# A nanobody against the sulfur reduction protein DsrE

The target was DsrE, a sulfur reduction protein from Pseudomonadota. Its site consisted of a loop flanked by helical surfaces. All structures and binding effects described here were predicted by computation, and none was measured.

Target sequence: MHKIALVIYSTLEGSGNSAIYRAMMFAQELRRAGDDVSVTFDGAGSKAAAELAQPAHRMHGLFNDIRPAVRGVCSYCAKSYGVLDQIEAAGLPLLTDDRGHASLRALLDEGRQIITV

Starting nanobody: QVQLQESGGGLVQAGGSLRLSCAASGYTSNIDRMGWYRQAPGKEREFVAAIYWDGSTYYADSVKGRFTISRDNAKNTVYLQMNSLKPEDTAVYYCAADRLESLDDSYWGQGTQVTVSS

Co-folded model of the target and the binder:
């Protein structure tokens, strides 16, 4: 059994669109295999989470499929990028453990290998 | 490389029904999502419904319970069954098609007018 954390920093613009698509497919693959996968949206990736949560976005279905694996969105970053209200409205968890931010150490303490996207 | 042709629009009384069709042609392999959007005069285009290749569906809150999106894979055609129509549903309805992994823009049809009279 693998324990993986996918930490998404990319936006859905340019090459980040492809990177996030593949990251979500990796989350699907790991879940099908029975692995323990965690997905965090951090930094500018908080904007991607806000967009993916909207039914209008073409990748909404893929995001919704991996939603049980979504650990959350960095709270400070969501606020800084102007998407905090959207994240809350979507019911996505806000991560605050490191001075209002998502915590890297929390993921390592769980024994996870970290993959940034 | 993908052409979308809408049909089925028209004038209908409130409470009535219409069924829109969107036929896809061209290079249709790897289309992952098809959907409907609508735009009323002076308003922004808004999402109505989408269907994914695995059959999952999503709807705007304003149409849930009244509209049903479905797909005929043999004909590369997506349908929007619109029941219990209201004057607020009056708009040009656009079909869209997407590949999920792509830098390409969505493909759009030319639109079909739906007018709901009181």
């Amino acid at each position: 059994m693998h324990k993986i954390a996918l930490v998404i920093y990319s936006t859905l613009e340019g090459s980040g669109n492809s990177a996030i698509y593949r990251a979500m497919m990796f989350a699907q693959e790991l879940r099908r295999a029975g692995d323990d996968v965690s997905v965090t949206f951090d930094g500018a990736g908080s904007k991607a989470a806000a967009e993916l949560a909207q039914p209008a976005h073409r990748m909404h279905g893929l995001f919704n499929d991996i939603r049980p694996a979504v650990r959350g969105v960095c709270s400070y970053c969501a606020k800084s990028y102007g998407v905090l209200d959207q994240i809350e409205a979507a019911g996505l968890p806000l991560l605050t453990d490191d001075r209002g931010h998502a915590s890297l150490r929390a993921l390592l303490d769980e024994g996870r290998q970290i993959i940034t996207v | 490389q993908v052409q979308l042709q809408e049909s089925g629009g028209g004038l209908v009384q409130a409470g009535g029904s219409l069924r829109l069709s969107c036929a896809a042609s061209g290079y249709t392999s790897n289309i992952d999502r098809m959907g409907w959007y609508r735009q009323a005069p002076g308003k922004e285009r808004e999402f109505v419904a989408a269907i994914y290749w695995d059959g999952s569906t999503y709807y705007a809150d304003s149409v849930k319970g009244r509209f049903t999106i479905s797909r005929d894979n043999a004909k590369n055609t997506v349908y929007l069954q619109m029941n219990s129509l209201k004057p607020e549903d009056t708009a040009v309805y656009y079909c869209a098609a997407d590949r999920l992994e792509s830098l390409d823009d969505s493909y759009w049809g030319q639109g079909t007018q739906v007018t709901v009279s009181s």

Numbering runs sequentially along each chain rather than following an antibody scheme. The target loop spanned P55 to M59, with N17, S18 and Y21 on one helical surface and H60, G61, L62, N64 and D65 on another. The nanobody's R33 (CDR1) and framework residues Y37 and F47 met the loop, CDR2 lay near G61, and CDR3 reached R58 and Y21. Each mutant was made from, and compared with, the best design so far, called the reference. Substitutions always refer to the nanobody.

## The loop and its flanking helices

The CDR3 mutant D98P/L100F was computed to be strongly unfavorable. D98 had rested against target R58, and L100 against Y21, R58 and M59. The mutant had no reliable pose. Proline may have constrained CDR3, but neither substitution was isolated.

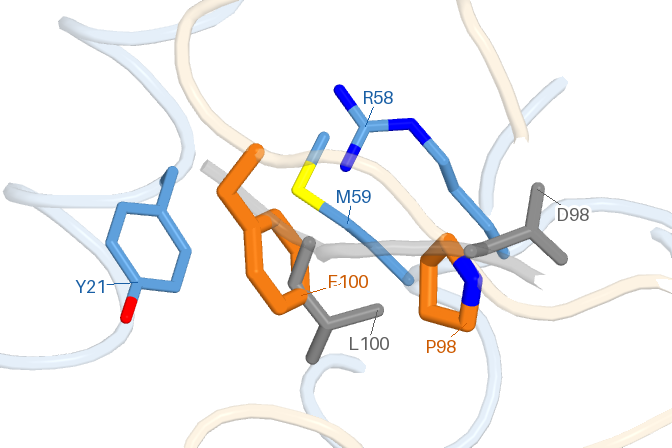
D98P and L100F near target Y21, R58 and M59, with old side chains gray, new ones orange and target residues blue. Throughout, dashed lines are the polar contacts of just the one model drawn; only those that persist from model to model count as bonds in the text.

Y58L, in CDR2, was computed to be highly unfavorable on its own. The tyrosine had covered target H60, G61 and N64 and hydrogen-bonded to N64, whereas leucine gave no dependable placement. Glycine leaves the helix backbone exposed, which probably suits a flat ring better than a branched chain.

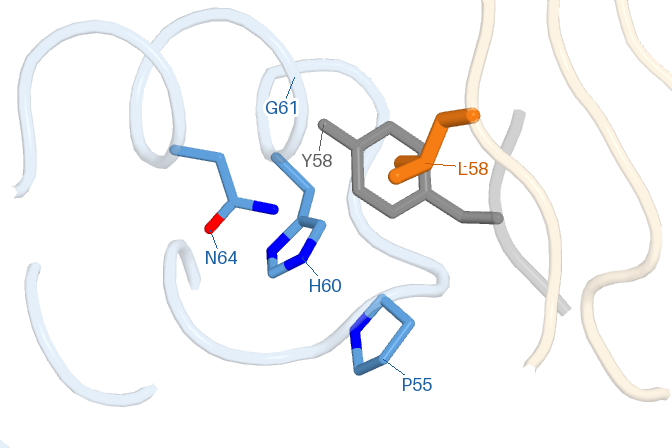
Y58L beside target P55, H60, G61 and N64.

For Y52F/L100I/D104N, the computed effect was very unfavorable. Y52 had hydrogen-bonded to the target backbone at H57, R58 and G61, and the backbone of D104 to R58. The mutant removed that tyrosine's hydroxyl and altered the branching at position 100, but without a settled pose the cause remained unclear.

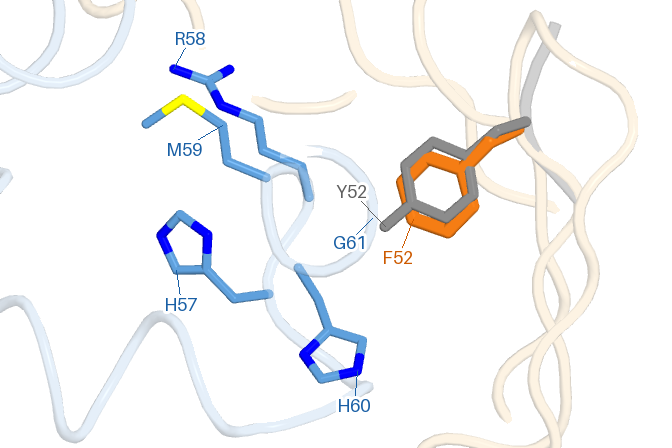
Y52F, overlaid on the reference pose, with target H57 through G61.

R33S/Y58P was also computed to be strongly unfavorable. R33 had lain against target R58 and hydrogen-bonded to the backbone of P55 and A56. Serine lacks that reach, and proline cannot cover the helix as tyrosine did. No credible complex emerged.

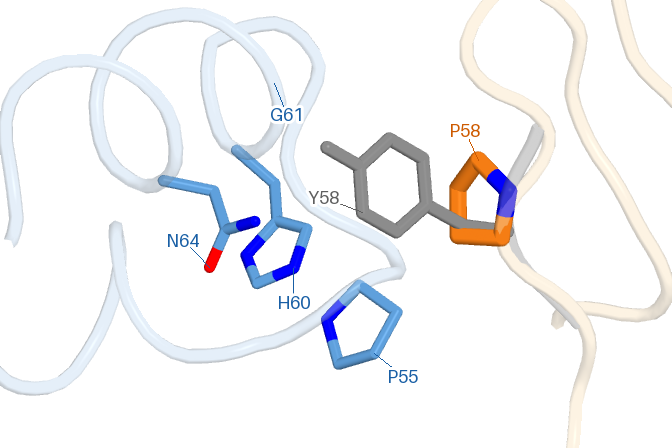
Y58P, overlaid on the reference pose, near target P55, H60, G61 and N64.

Combining Y58H with L100E proved far less favorable in the calculation, and the pose became uncertain. Histidine offered the target helix a smaller, more polar ring, while glutamate put a charge where leucine had met Y21 and M59. Either could have been costly.

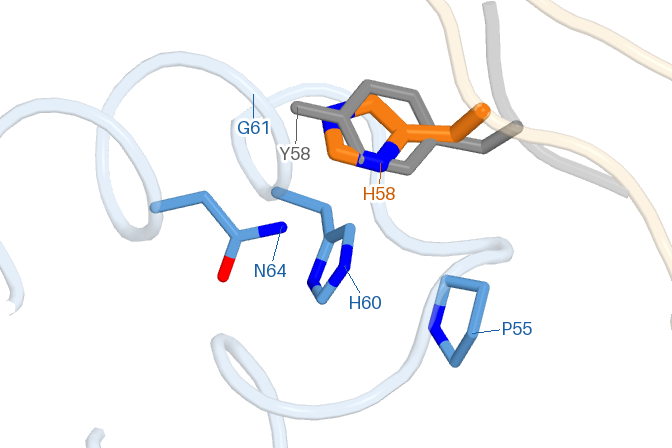
Y58H with target P55, H60, G61 and N64.

R33Q/D98R/L100D was computed to be deeply unfavorable. All the replaced residues had touched target R58. The mutant, which could not be placed reliably, brought a positive charge toward that arginine and replaced a nonpolar contact with a carboxylate.

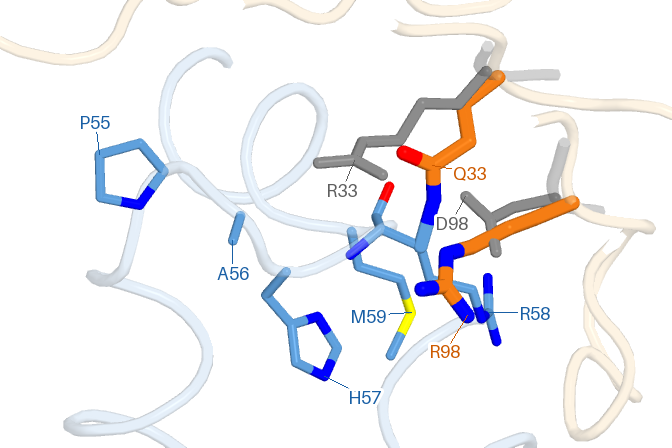
R33Q and D98R along target P55 through M59.

A strongly unfavorable prediction followed for R99M/L100I/E101R. R99 had only grazed target R58, while L100 and E101 had both leaned on Y21. With no trustworthy pose, the change in shape could not be separated from the changes in charge.

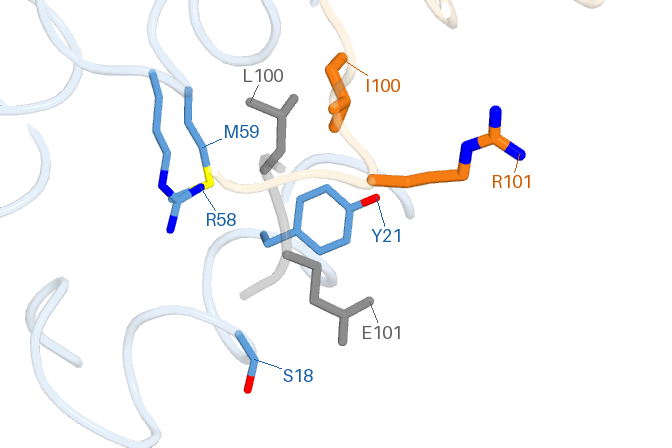
L100I and E101R near target S18, Y21, R58 and M59.

Y52L/Y58Q/L100N was computed to be heavily unfavorable and gave no well-defined complex. It removed both tyrosine rings from around target G61 and made position 100 polar, plausibly weakening both flanks. The starting nanobody remained the reference.

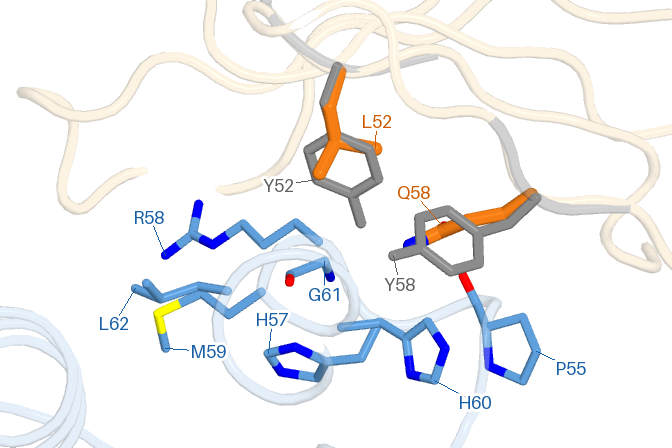
Y52L and Y58Q, overlaid on the reference pose, with target P55 and H57 through L62.

## Around target R58

Y52E/D98F/L103F was computed to be favorable and became the reference. L103 had merely brushed target G14, but F103 lay against N17, S18, Y21 and M59 and made a backbone hydrogen bond to R58. F98 stayed against R58, whose flat guanidinium group can suit an aromatic partner. E52 still touched G61, without the tyrosine's hydrogen bonds.

Elsewhere, L100 reached target L62, R33 exchanged its hydrogen bond to A56 for one to H57, and D104 lost its bond to R58. Broader packing may explain the gain, although no substitution could be credited alone.

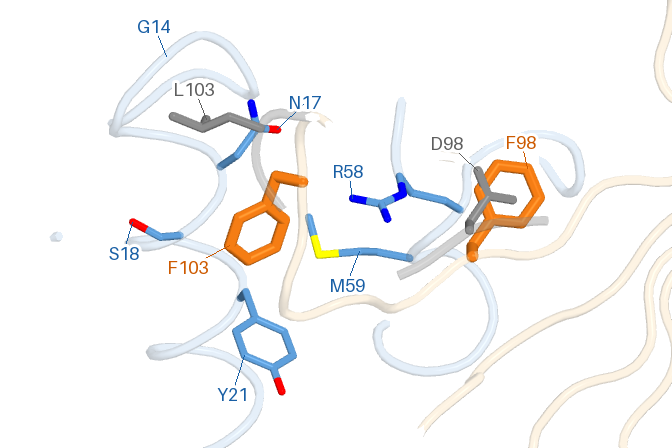
L103F and D98F with target G14, N17, S18, Y21, R58 and M59.

S106D, in CDR3, was computed to be favorable and was carried forward. Serine had made no lasting contact, whereas aspartate formed a salt bridge with target R58. This charge pairing apparently outweighed the loss of F103's backbone hydrogen bond.

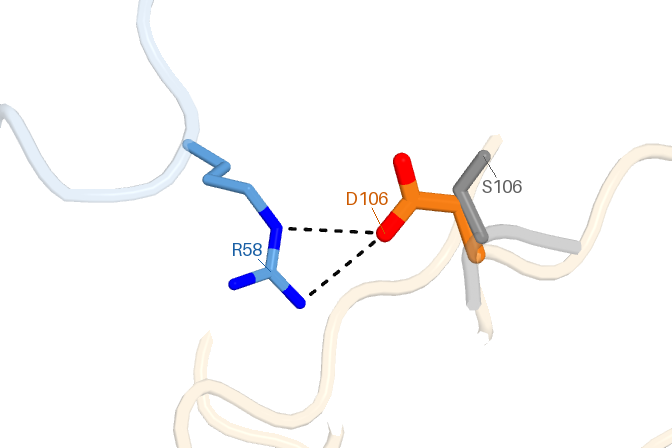
S106D beside target R58.

Y58F/R99I gave a favorable computed result and became the next reference. F58 still covered target H60, G61 and N64 without hydrogen-bonding to N64, suggesting that the ring mattered more than the hydroxyl. Position 99 bonded to R58 through its backbone both before and after. Removing a positive charge near that arginine may have helped, but the contacts did not explain the gain: R33 lost its bond to H57, and nanobody D54 came close to the like-charged target D65.

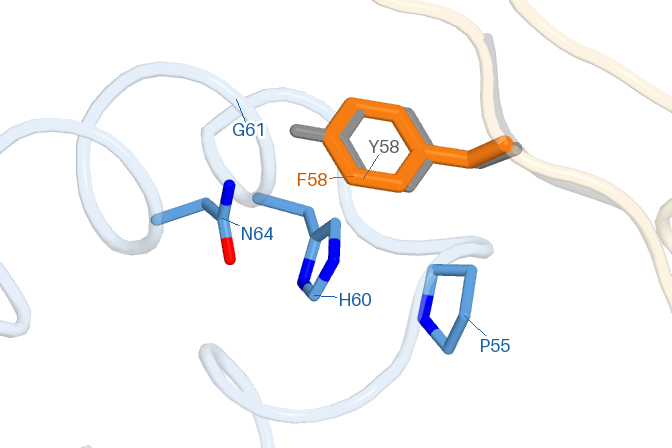
Y58F against target P55, H60, G61 and N64.

## The patch formed by target Y21, M59 and L62

L100F was computed to be essentially neutral and was not retained. Like leucine, phenylalanine contacted target Y21, R58, M59 and L62 and kept a backbone hydrogen bond to R58. Added contacts, from R33 to target H57, W53 to D65 and F103 to M59, brought no clear benefit. The patch appeared to accept either hydrophobic side chain, which pointed toward proline in the earlier D98P/L100F mutant, though the background differed.

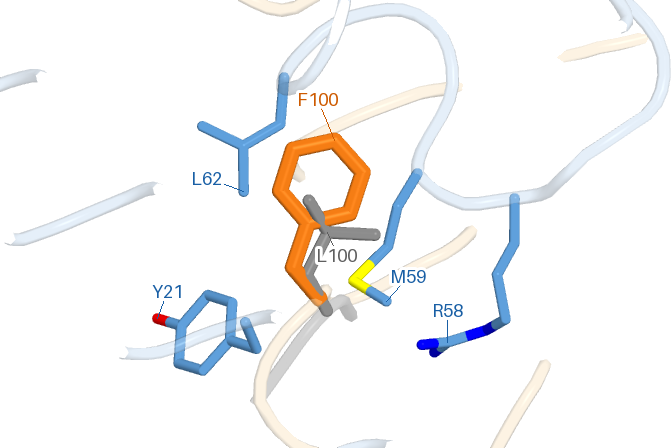
L100F among target Y21, R58, M59 and L62.

L100D was computed to be sharply unfavorable. Aspartate touched only target Y21, losing the packing with R58, M59 and L62 and the backbone hydrogen bond, although R33 regained its bond to H57. A short, charged side chain probably could not shed its water to occupy this largely nonpolar patch.

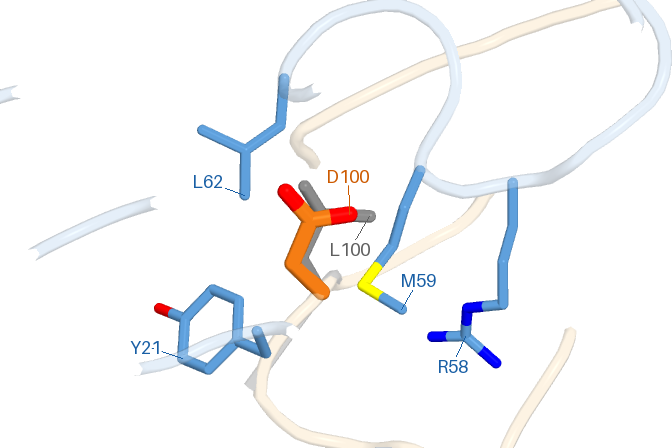
L100D with target Y21, R58, M59 and L62.

The opposite charge, L100R, was likewise strongly unfavorable by computation. Arginine also retained only target Y21, and neither R33's restored bond to H57 nor the separation of D54 from target D65 compensated. Since both charges fared badly, the position seemed to need hydrophobic character.

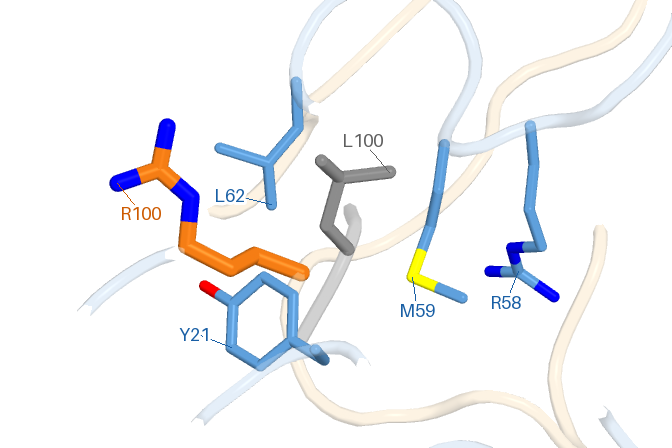
L100R with target Y21, R58, M59 and L62.

## The helical surfaces at target G61 and N17

E52N/F103M was computed to be unfavorable, though not drastically. N52 only skimmed target G61 and L62, where glutamate had sat against G61, and L100 lost its backbone hydrogen bond to R58. M103 kept the contacts with N17, S18 and Y21, although a flexible chain may fit them less snugly than a ring.

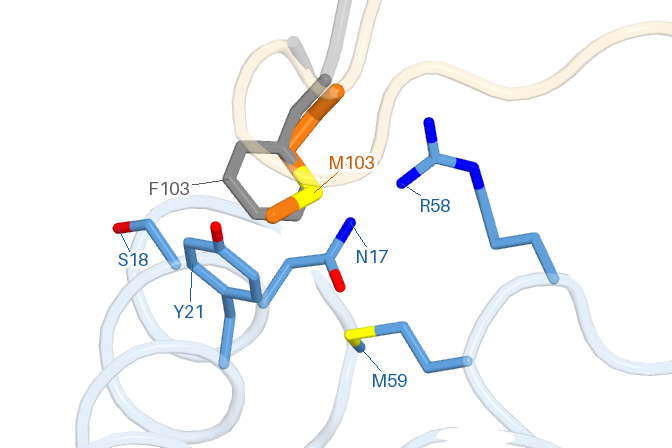
F103M near target N17, S18, Y21, R58 and M59.

The reversion E52Y was computed to be very unfavorable. Tyrosine touched target G61 and hydrogen-bonded to the backbone of R58, H60 and G61, R33 gained bonds to A56 and H57, and D54 moved away from target D65. However, L100 lost its hold on M59 and L62. The bulky ring may have shifted the interface, trading valuable nonpolar packing for hydrogen bonds.

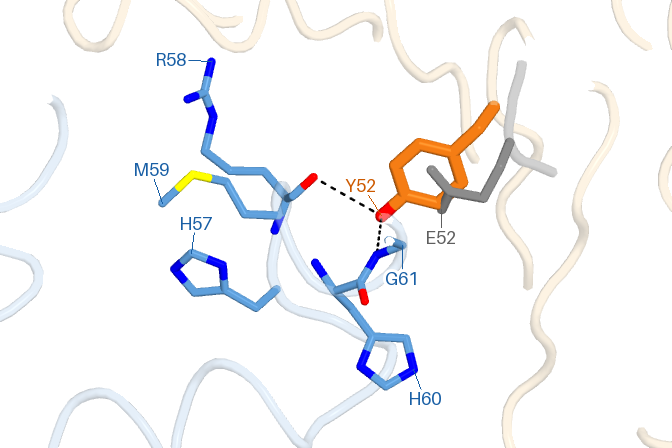
E52Y beside target H57 through G61.

For E52A/L100I/F103L, the prediction was severely unfavorable, with no reliable pose. The substitutions shortened the side chain at target G61, reshaped the one at M59 and L62, and removed the ring at N17, S18 and Y21. Their separate costs were unknown.

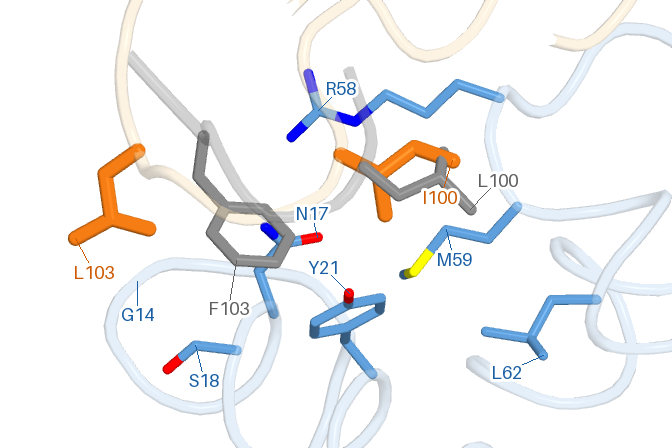
L100I and F103L with target G14, N17, S18, Y21, R58, M59 and L62.

I99R/F103L/D106S, which restored three starting residues, was computed to be strongly unfavorable. R99 kept the backbone hydrogen bond to target R58, and R33 regained its bond to H57. However, L103 reached only N17, and S106 scarcely met R58. Losing the aromatic packing and the salt bridge together probably accounted for much of the decline.

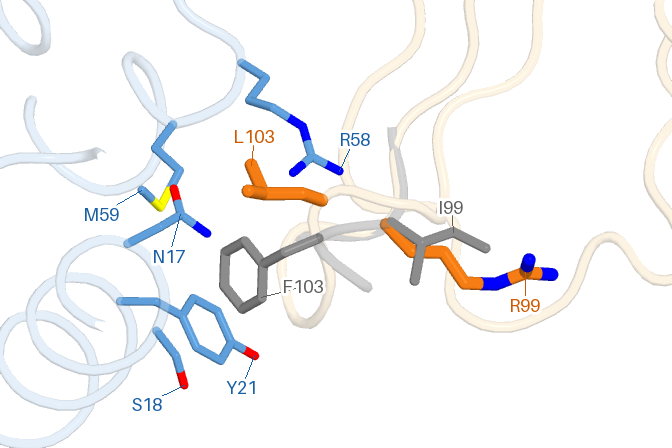
F103L and I99R near target N17, S18, Y21, R58 and M59.

## The assembled interface

The best design carried Y52E, Y58F, D98F, R99I, L103F and S106D. Its computed binding was far more favorable than that of the starting nanobody, and its interface was modelled with confidence.

Final nanobody: QVQLQESGGGLVQAGGSLRLSCAASGYTSNIDRMGWYRQAPGKEREFVAAIEWDGSTFYADSVKGRFTISRDNAKNTVYLQMNSLKPEDTAVYYCAAFILESFDDDYWGQGTQVTVSS

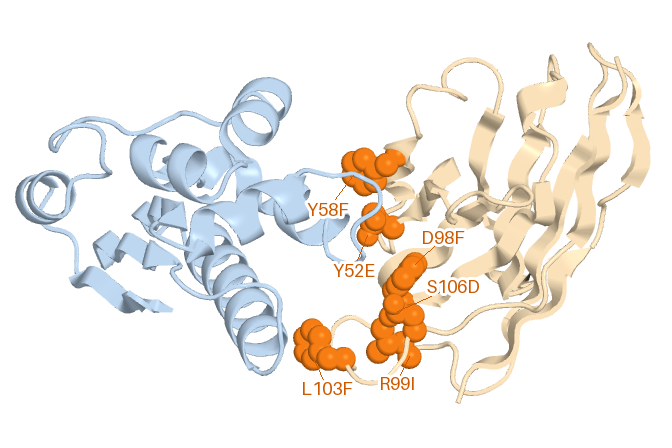
The final complex, with the target pale blue, the nanobody pale orange and the substituted side chains as orange spheres.

The predictions favored a binder that surrounded target R58, with a salt bridge from D106, packing from F98 and R33, and backbone hydrogen bonds from CDR3. On the flanks, they favored leucine or phenylalanine at position 100 against Y21, M59 and L62, phenylalanine at 103 against N17, S18 and Y21, and a six-membered aromatic ring at 58 over H60, G61 and N64. The support for F98 and F103 came only from combined substitutions. Nanobody R33, Y37 and F47 held the target loop at P55 and A56, though Y37 and F47 were never varied.

The predictions argued against either charge at position 100, leucine at 58, and tyrosine in place of E52 once CDR3 had been remodelled. Extra hydrogen bonds did not make up for lost hydrophobic packing on this surface.